Side-chain changes in a nanobody directed at an HTH cro/C1-type domain-containing protein

Target, an HTH cro/C1-type domain-containing protein from Eubacteriales: MTDSRKLKAVIIEKGFTQDQIAELIGMSSATFSYKLNNKVEFKASEILIISKVLELTTQQTMDIFFAENVENKSTKLSAST

Starting nanobody (VHH): QVQLVQSGGGLVQAGGSLRLSCAASVRISSLQSMGWYRQAPGKQRELVADIFRSGSIIYADSGKGRFTISRDNAKNTVYLQMNRLKPEDTAVYYCHALKRDSGPILAWGQGTQVTVSS

Backbone model:
Amino acid sequence: MTDSRKLKAVIIEKGFTQDQIAELIGMSSATFSYKLNNKVEFKASEILIISKVLELTTQQTMDIFFAENVENKSTKLSAST
Amino acid sequence: QVQLVQSGGGLVQAGGSLRLSCAASVRISSLQSMGWYRQAPGKQRELVADIFRSGSIIYADSGKGRFTISRDNAKNTVYLQMNRLKPEDTAVYYCHALKRDSGPILAWGQGTQVTVSS
């Protein structure tokens, strides 16, 4: 799961546009928007590129691209619901 | 503007080696990073290796242990040495540079075909 809010914020903070990130990984802006909004997952190769370009720490990368959301994080809720 | 001119590539048998070169129109020590990406038919472009201004290097898992990125600041050139090539390494390889002035500037080389026959 991708934390869309954190990723958008870091892109802006680092001075990039979403279009520039999409260009770097060789995808259309529409496809990038889909992945950014969790319609399709980012591939590991794409995460590596984004993380290096945005100079993310390991923790930031984990927080952004491997976010524990309601499916994976909640011990009070079933991961399957 | 950053212009990147690639050389190298071609056809090689599995197990063979190739060295790709990418010359930049600016001092490469002024770039945030330079590196290599590749794109196989029907696949999205993926990182192969990148070298940062600091000298830090990132390798993608697909080529780790077989590929070596290096730079020669005197020649304004970045190299990708590819050893023990496999048919799955077949792709168009693109040199990439990231320059940061007031904002980021992305530059790409023209692409070079690497074909690894079994």
């Amino acid at each position: 799961m991708t934390d869309s809010r954190k990723l958008k914020a870091v892109i802006i903070e680092k001075g990039f546009t979403q279009d520039q990130i999409a260009e770097l990984i060789g995808m259309s802006s529409a496809t990038f928007s889909y992945k950014l909004n969790n319609k399709v997952e980012f591939k590991a190769s794409e995460i590596l590129i984004i993380s290096k370009v945005l100079e993310l720490t390991t923790q930031q990368t984990m927080d952004i691209f491997f976010a524990e959301n309601v499916e994976n994080k909640s011990t009070k809720l079933s991961a399957s619901t | 503007q950053v212009q990147l001119v690639q050389s190298g590539g071609g056809l090689v048998q599995a197990g063979g080696s190739l060295r790709l070169s990418c010359a930049a129109s600016v001092r490469i020590s002024s770039l945030q990073s330079m590196g290599w990406y590749r794109q196989a038919p029907g696949k999205q472009r993926e990182l192969v290796a990148d070298i940062f201004r600091s000298g830090s290097i990132i390798y993608a898992d697909s080529g780790k242990g077989r590929f070596t990125i290096s730079r020669d600041n005197a020649k304004n050139t970045v190299y990708l040495q590819m050893n023990r090539l496999k048919p799955e390494d077949t792709a168009v390889y693109y040199c990439h540079a990231l320059k940061r002035d007031s904002g980021p500037i992305l530059a790409w080389g023209q692409g070079t075909q690497v074909t690894v026959s079994s």

The site comprises two helical stretches of the target, one bearing Lys14, Asp19, Gln20, Glu23 and Leu24, the other Leu48, Ile49, Lys52 and Val53, together with loop residues Gly15, Phe16, Thr17 and Glu55. The starting binder meets the first stretch mainly through CDR3 and the second through CDR2, with framework residues assisting at both. Numbering is sequential along each chain rather than by an antibody scheme. All structures and effects on binding are computational predictions, and none has been measured. Each step mutates the current lead, the best binder so far, and is compared with it.

Step 1. After Leu98Gly, the binder is predicted to hold the target far more loosely than the starting design does. Leu98, in CDR3, rests against target Phe16, whereas the glycine variant has no reliable pose. Removing the side chain probably uncovers the aromatic ring and may also loosen the loop. Leucine stays.

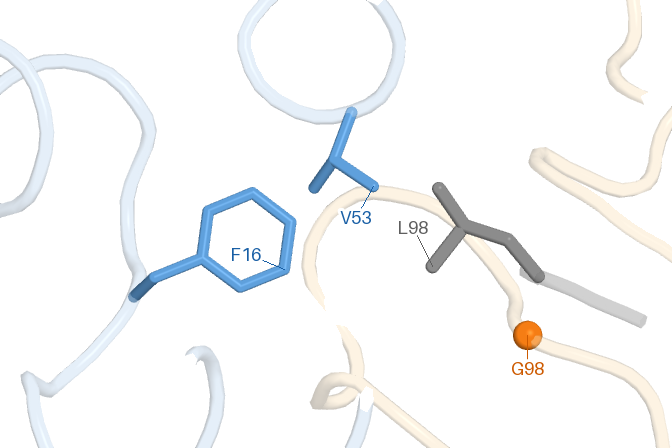
Leu98Gly beside target Phe16 and Val53, with the old side chain gray, the new one orange and target residues blue. These views use one predicted model apiece and draw its polar contacts as dashes; the description keeps to bonds found in a majority of the models.

Step 2. Arg100Thr/Ile105Thr, both in CDR3, makes no appreciable difference to predicted binding. Arg100 hydrogen-bonds to the backbone of target Lys14 and lies against Phe16, while threonine only grazes that ring. Position 105 makes no lasting contact either way. Elsewhere, binder Arg53 gains a salt bridge to target Glu55 and binder Ser56 meets target Lys52, perhaps offsetting the loss. Neither mutation is kept.

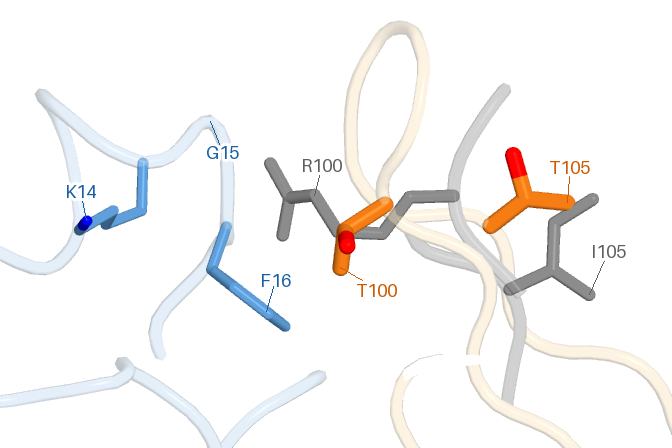
Arg100Thr/Ile105Thr with target Lys14, Gly15 and Phe16.

Step 3. Bearing Pro104Gln, the binder is expected to bind much less strongly. In CDR3, Pro104 sits against target Gly15 and Phe16, and its backbone hydrogen-bonds to target Gln20. With glutamine, the binder cannot be placed with confidence. Proline restricts backbone rotation, so it may hold the loop in a useful shape, and it is retained.

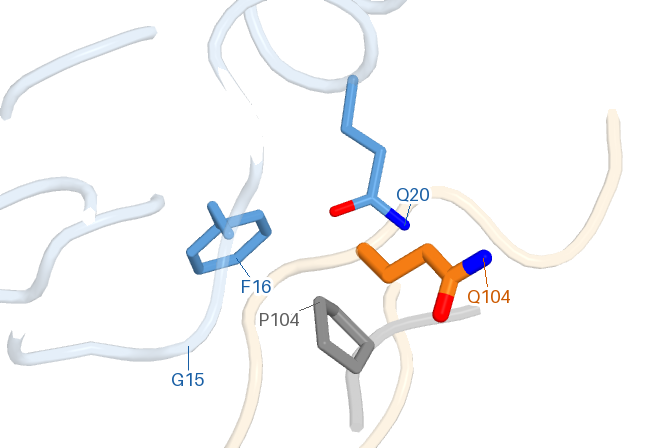
Pro104Gln, overlaid on the earlier pose, with target Gly15, Phe16 and Gln20.

Step 4. The modelled complex with the Phe52Leu/Pro104Ala variant is less tight than that of the current lead. The mutations remove a CDR2 aromatic ring from against target Lys52 and the CDR3 proline from beside target Gly15 and Phe16. The resulting pose is uncertain. Both side chains shrink and may cover less surface, but their effects cannot be separated, and neither is adopted.

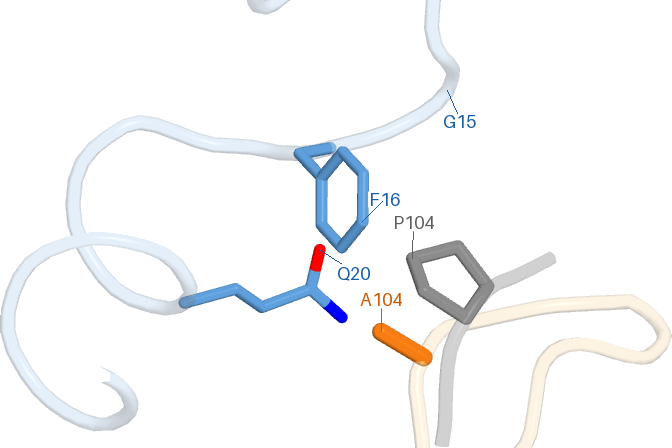
Pro104Ala with target Gly15, Phe16 and Gln20.

Step 5. After Asp50Pro, the binder is predicted to grip the target more tightly. Asp50, in CDR2, has no stable partner on the target, whereas proline touches target Ile49. Binder Phe52 also reaches Ile49, and binder Gln32 gains a hydrogen bond to the backbone of target Lys52, although binder Ile58 leaves that lysine. Removing an unpaired charge from beside a hydrophobic patch plausibly explains the gain. This variant becomes the current lead.

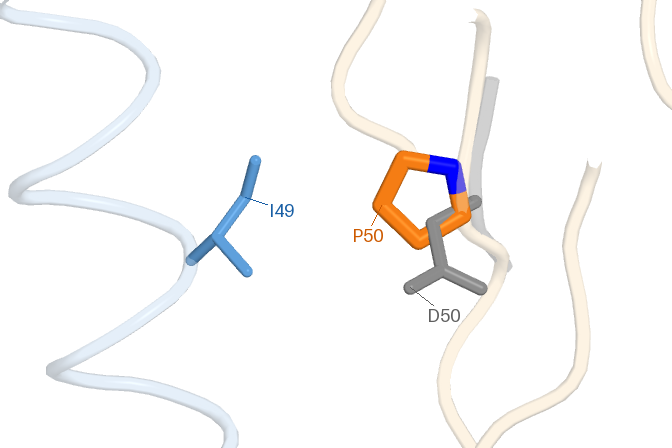
Asp50Pro with target Ile49, the old binder overlaid on the new pose.

Step 6. Gln32Phe/Leu98Trp makes predicted binding far weaker. In the current lead, Gln32 of CDR1 hydrogen-bonds to the backbone of target Lys52 and Val53, and Leu98 lies against target Phe16. No dependable pose emerges for the variant. A phenylalanine side chain cannot supply those hydrogen bonds, and tryptophan may crowd the space that leucine fills. Either could be responsible, and both are dropped.

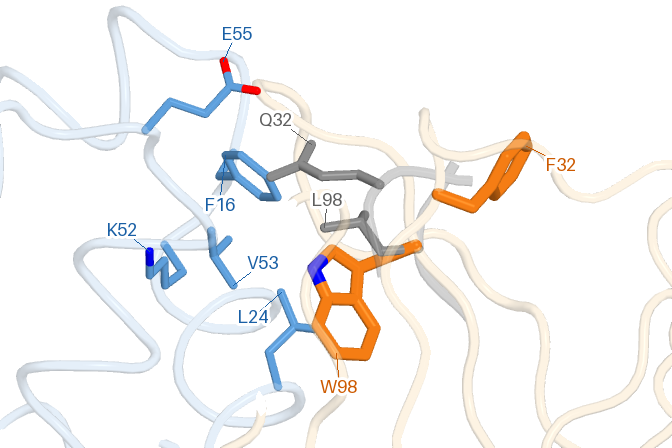
Gln32Phe/Leu98Trp, overlaid on the earlier pose, with target Phe16, Leu24, Lys52, Val53 and Glu55.

Step 7. Bearing Asp101Tyr, the binder has essentially unchanged predicted strength. Neither side chain at this CDR3 position engages the target consistently. Binder Gln32 and Gln44 pick up target Glu55 and Ser28, respectively, while binder Phe52 and Leu106 lose target Ile49 and Glu23. These shifts appear to balance, and aspartate remains.

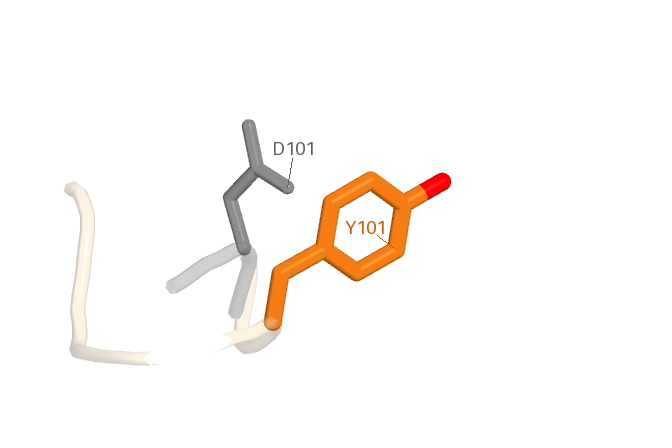
Asp101Tyr, with no target residue close enough to be drawn.

Step 8. The Phe52Glu/Pro104His variant is computed to form a much looser complex than the current lead. Phe52 had covered target Ile49 and Lys52, and Pro104 had met target Gly15 and Phe16, but the variant has no trustworthy pose. Glutamate could pair with the lysine, yet it also brings charge toward the isoleucine. Since replacing Pro104 alone was already costly in step 3, glutamate's share is unknown. The pair is discarded.

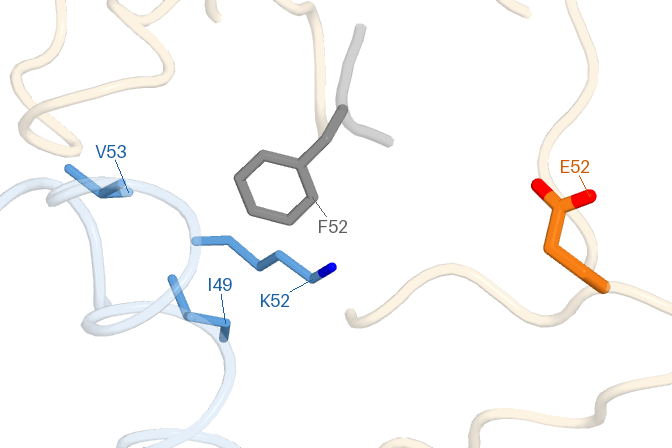
Phe52Glu, overlaid on the earlier pose, with target Ile49, Lys52 and Val53.

Step 9. After Gln32Arg/Pro104Tyr, the binder is expected to hold on more loosely. Arg32 keeps glutamine's hydrogen bond to the backbone of target Val53, loses that to Lys52, and forms a salt bridge with Glu55. Tyr104 preserves the contacts with target Gly15 and Phe16 and adds a backbone hydrogen bond to Gln20, while binder Ile58 regains target Lys52. These contacts do not explain the decline, though loss of proline's rigidity might. The current lead stands.

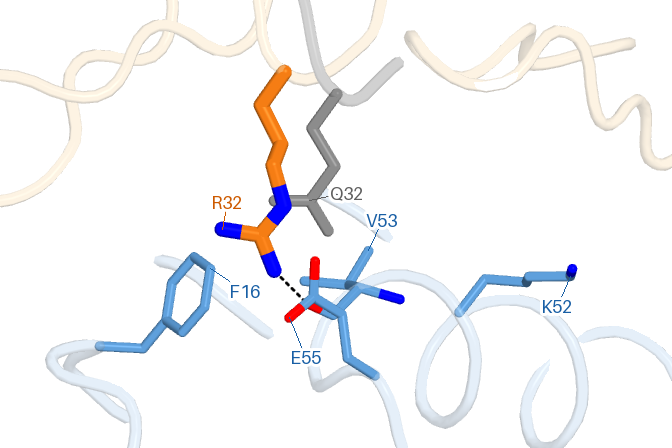
Gln32Arg with target Phe16, Lys52, Val53 and Glu55.

Step 10. Leu106Asn makes predicted binding far stronger. This CDR3 leucine lies across target Gln20, Glu23 and Leu24, a largely polar surface. Asparagine instead hydrogen-bonds to Glu23 and to both the side chain and backbone of Gln20, which probably suits that surface better. Binder His96 also bonds to Glu23, and binder Gln32 reaches target Phe16 and Glu55. The hydrogen bonds from binder Gln32 and Ser56 to target Lys52 are lost, as is Pro104's contact with target Gly15. The mutation joins Pro50 in the current lead.

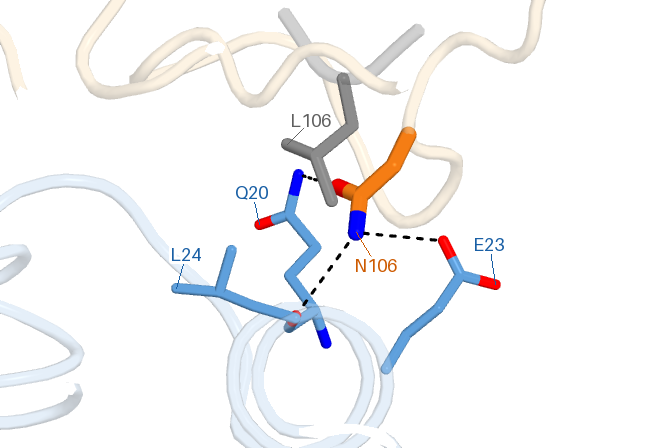
Leu106Asn with target Gln20, Glu23 and Leu24.

Step 11. Bearing Asp101Tyr, now alongside Asn106, the binder is predicted to bind about as strongly as the current lead. Asp101 by this point makes a backbone-to-backbone hydrogen bond with target Gly15. Tyrosine preserves it, lies against target Lys14 and Gly15, and hydrogen-bonds to the backbone of Glu13. The added contacts bring no evident benefit, and the mutation is not kept.

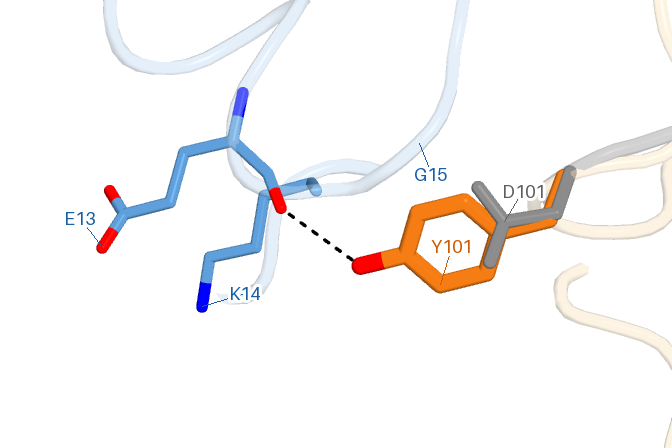
Asp101Tyr with target Glu13, Lys14 and Gly15.

Step 12. The complex with the Arg53Ser/Asp101Ser variant is modelled as far less tight. In CDR2, Arg53 forms a salt bridge with target Glu55 that serine cannot replace. Position 101 loses its backbone bond to target Gly15, and binder Gly103 and Asn106 lose some of their hold on target Gln20. Both the missing charge pair and a disturbed CDR3 may contribute. Neither serine is carried forward.

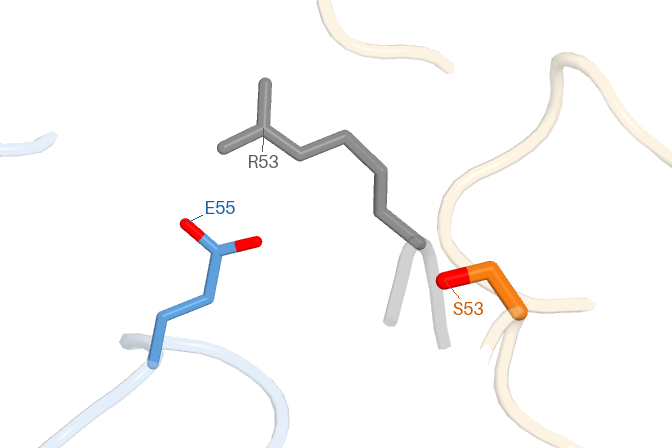
Arg53Ser with target Glu55.

Step 13. After Pro50Leu/Asn106Arg, the binder is predicted to hold the target more tightly. Pro50 no longer has a steady contact in the current lead, whereas the longer leucine reaches target Leu24 and Ile49, spanning both helical stretches. Arg106 exchanges asparagine's hydrogen bonds for a salt bridge with target Glu23, and binder His96 leaves Leu24. Both new side chains suit their surroundings chemically, so neither can be credited alone. The pair enters the current lead.

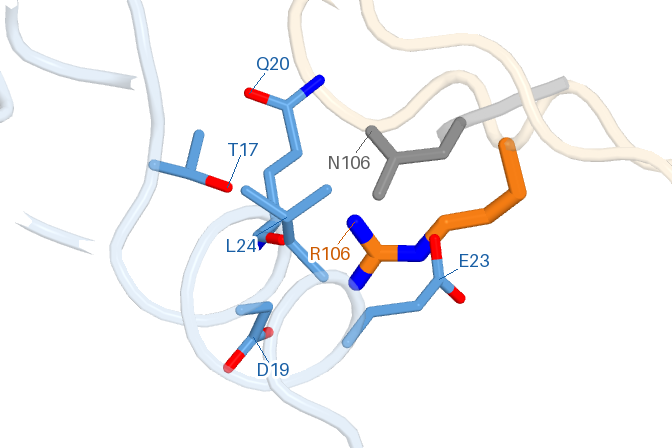
Asn106Arg with target Thr17, Asp19, Gln20, Glu23 and Leu24.

Step 14. Leu50Met/Arg106Glu makes computed binding much weaker. It replaces the leucine touching target Leu24 and Ile49 and the arginine paired with target Glu23, leaving no credible pose. Repulsion of Glu106 by Glu23, and perhaps by nearby target Asp19, is a likely cause, although the more flexible methionine may contribute. Both mutations are set aside.

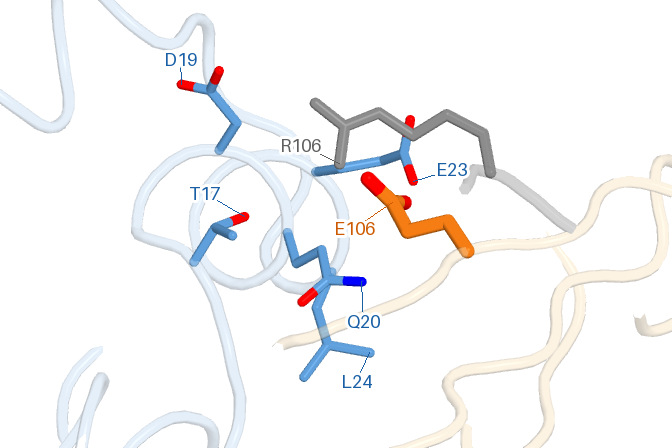
Arg106Glu, overlaid on the earlier pose, with target Thr17, Asp19, Gln20, Glu23 and Leu24.

Step 15. Bearing Ser56Thr, the binder is expected to bind far less strongly. Both residues at this CDR2 position touch target Lys52, but the pose shifts. Binder Leu50 loses target Leu24, and binder Gln32 trades target Phe16 and Glu55 for the backbone of Lys52. Framework Gln44 now meets target Met27 and Ser28. Threonine's extra methyl group may displace the binder, though the local contact does not show how. Serine stays.

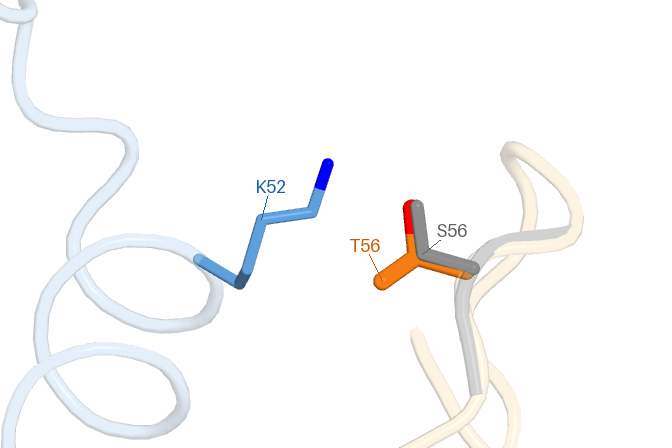
Ser56Thr with target Lys52, the old binder overlaid on the new pose.

Step 16. The Phe52Ser/Arg106Leu variant gives a much looser predicted complex than the current lead. Serine loses phenylalanine's contacts with target Lys52 and Val53, while leucine lies across target Gln20, Glu23 and Leu24 without the salt bridge. The pose moves, again separating binder Leu50 from target Leu24 and binder Gln32 from target Phe16 and Glu55. New contacts from binder Leu47 to target Ile49, and from binder Ser56 and Ile58 to target Lys52, evidently do not compensate. Either mutation could drive the loss, and neither is retained.

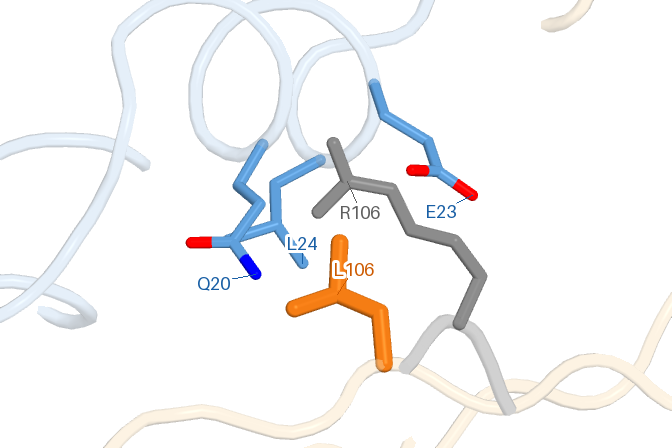
Arg106Leu with target Gln20, Glu23 and Leu24, the old binder overlaid on the new pose.

Step 17. After Ile58Arg/Asp101Glu, the binder is predicted to hold on far more loosely. Ile58, in CDR2, rests on target Leu48 and Ile49, and Asp101 bonds through its backbone to target Gly15. The variant's placement is unreliable. Arginine would put positive charge on a hydrophobic patch near target Lys52, a plausible cause, but an effect of Glu101 cannot be excluded. The current lead is unchanged.

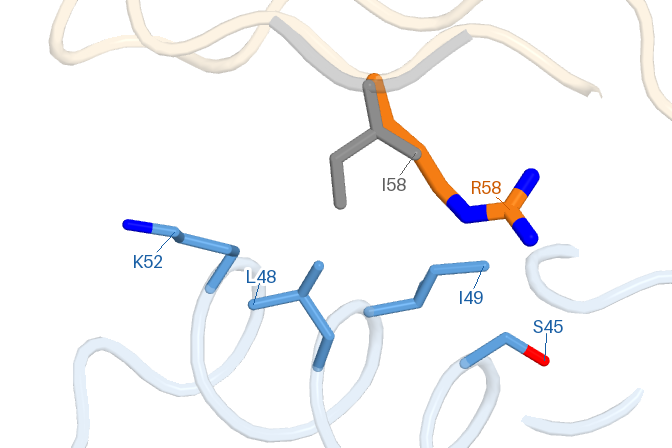
Ile58Arg, overlaid on the earlier pose, with target Ser45, Leu48, Ile49 and Lys52.

The best design is that of step 13, which differs from the start by Asp50Leu/Leu106Arg. It is predicted to bind far more strongly than the starting nanobody, with a confidently modelled interface.

Final nanobody: QVQLVQSGGGLVQAGGSLRLSCAASVRISSLQSMGWYRQAPGKQRELVALIFRSGSIIYADSGKGRFTISRDNAKNTVYLQMNRLKPEDTAVYYCHALKRDSGPIRAWGQGTQVTVSS

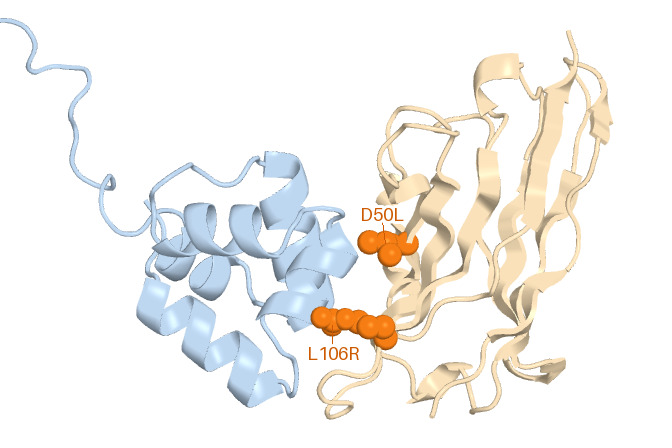
The whole final complex, with the target pale blue, the binder pale orange and the side chains that differ from the start as orange spheres.

For this target, the predictions favor a hydrophobic center with polar partners around it. In the center, binder Leu50 spans target Leu24 and Ile49, Ile58 covers Leu48 and Ile49, Phe52 lies on Lys52 and Val53, and Leu98 meets Phe16. Around it, target Glu23 is best served by a hydrogen-bond donor or positive charge at binder position 106, supported by binder His96 and Trp108. Target Glu55 pairs with binder Arg53 and Gln32, while binder Arg100 through Gly103 hydrogen-bond along target Lys14, Gly15 and Gln20.

The predictions also favor keeping the small Ser56 and the rigid Pro104, although the latter was tested only in earlier leads. They argue against glycine at binder position 98, aspartate at 50 and leucine at 106. Less certainly, because the mutations came in pairs, they disfavor an acid at 106, charge at 58, bulky aromatics at 32 and 98, and loss of Phe52 or Arg53. Added contacts alone, as with tyrosine at 101, need not improve predicted binding.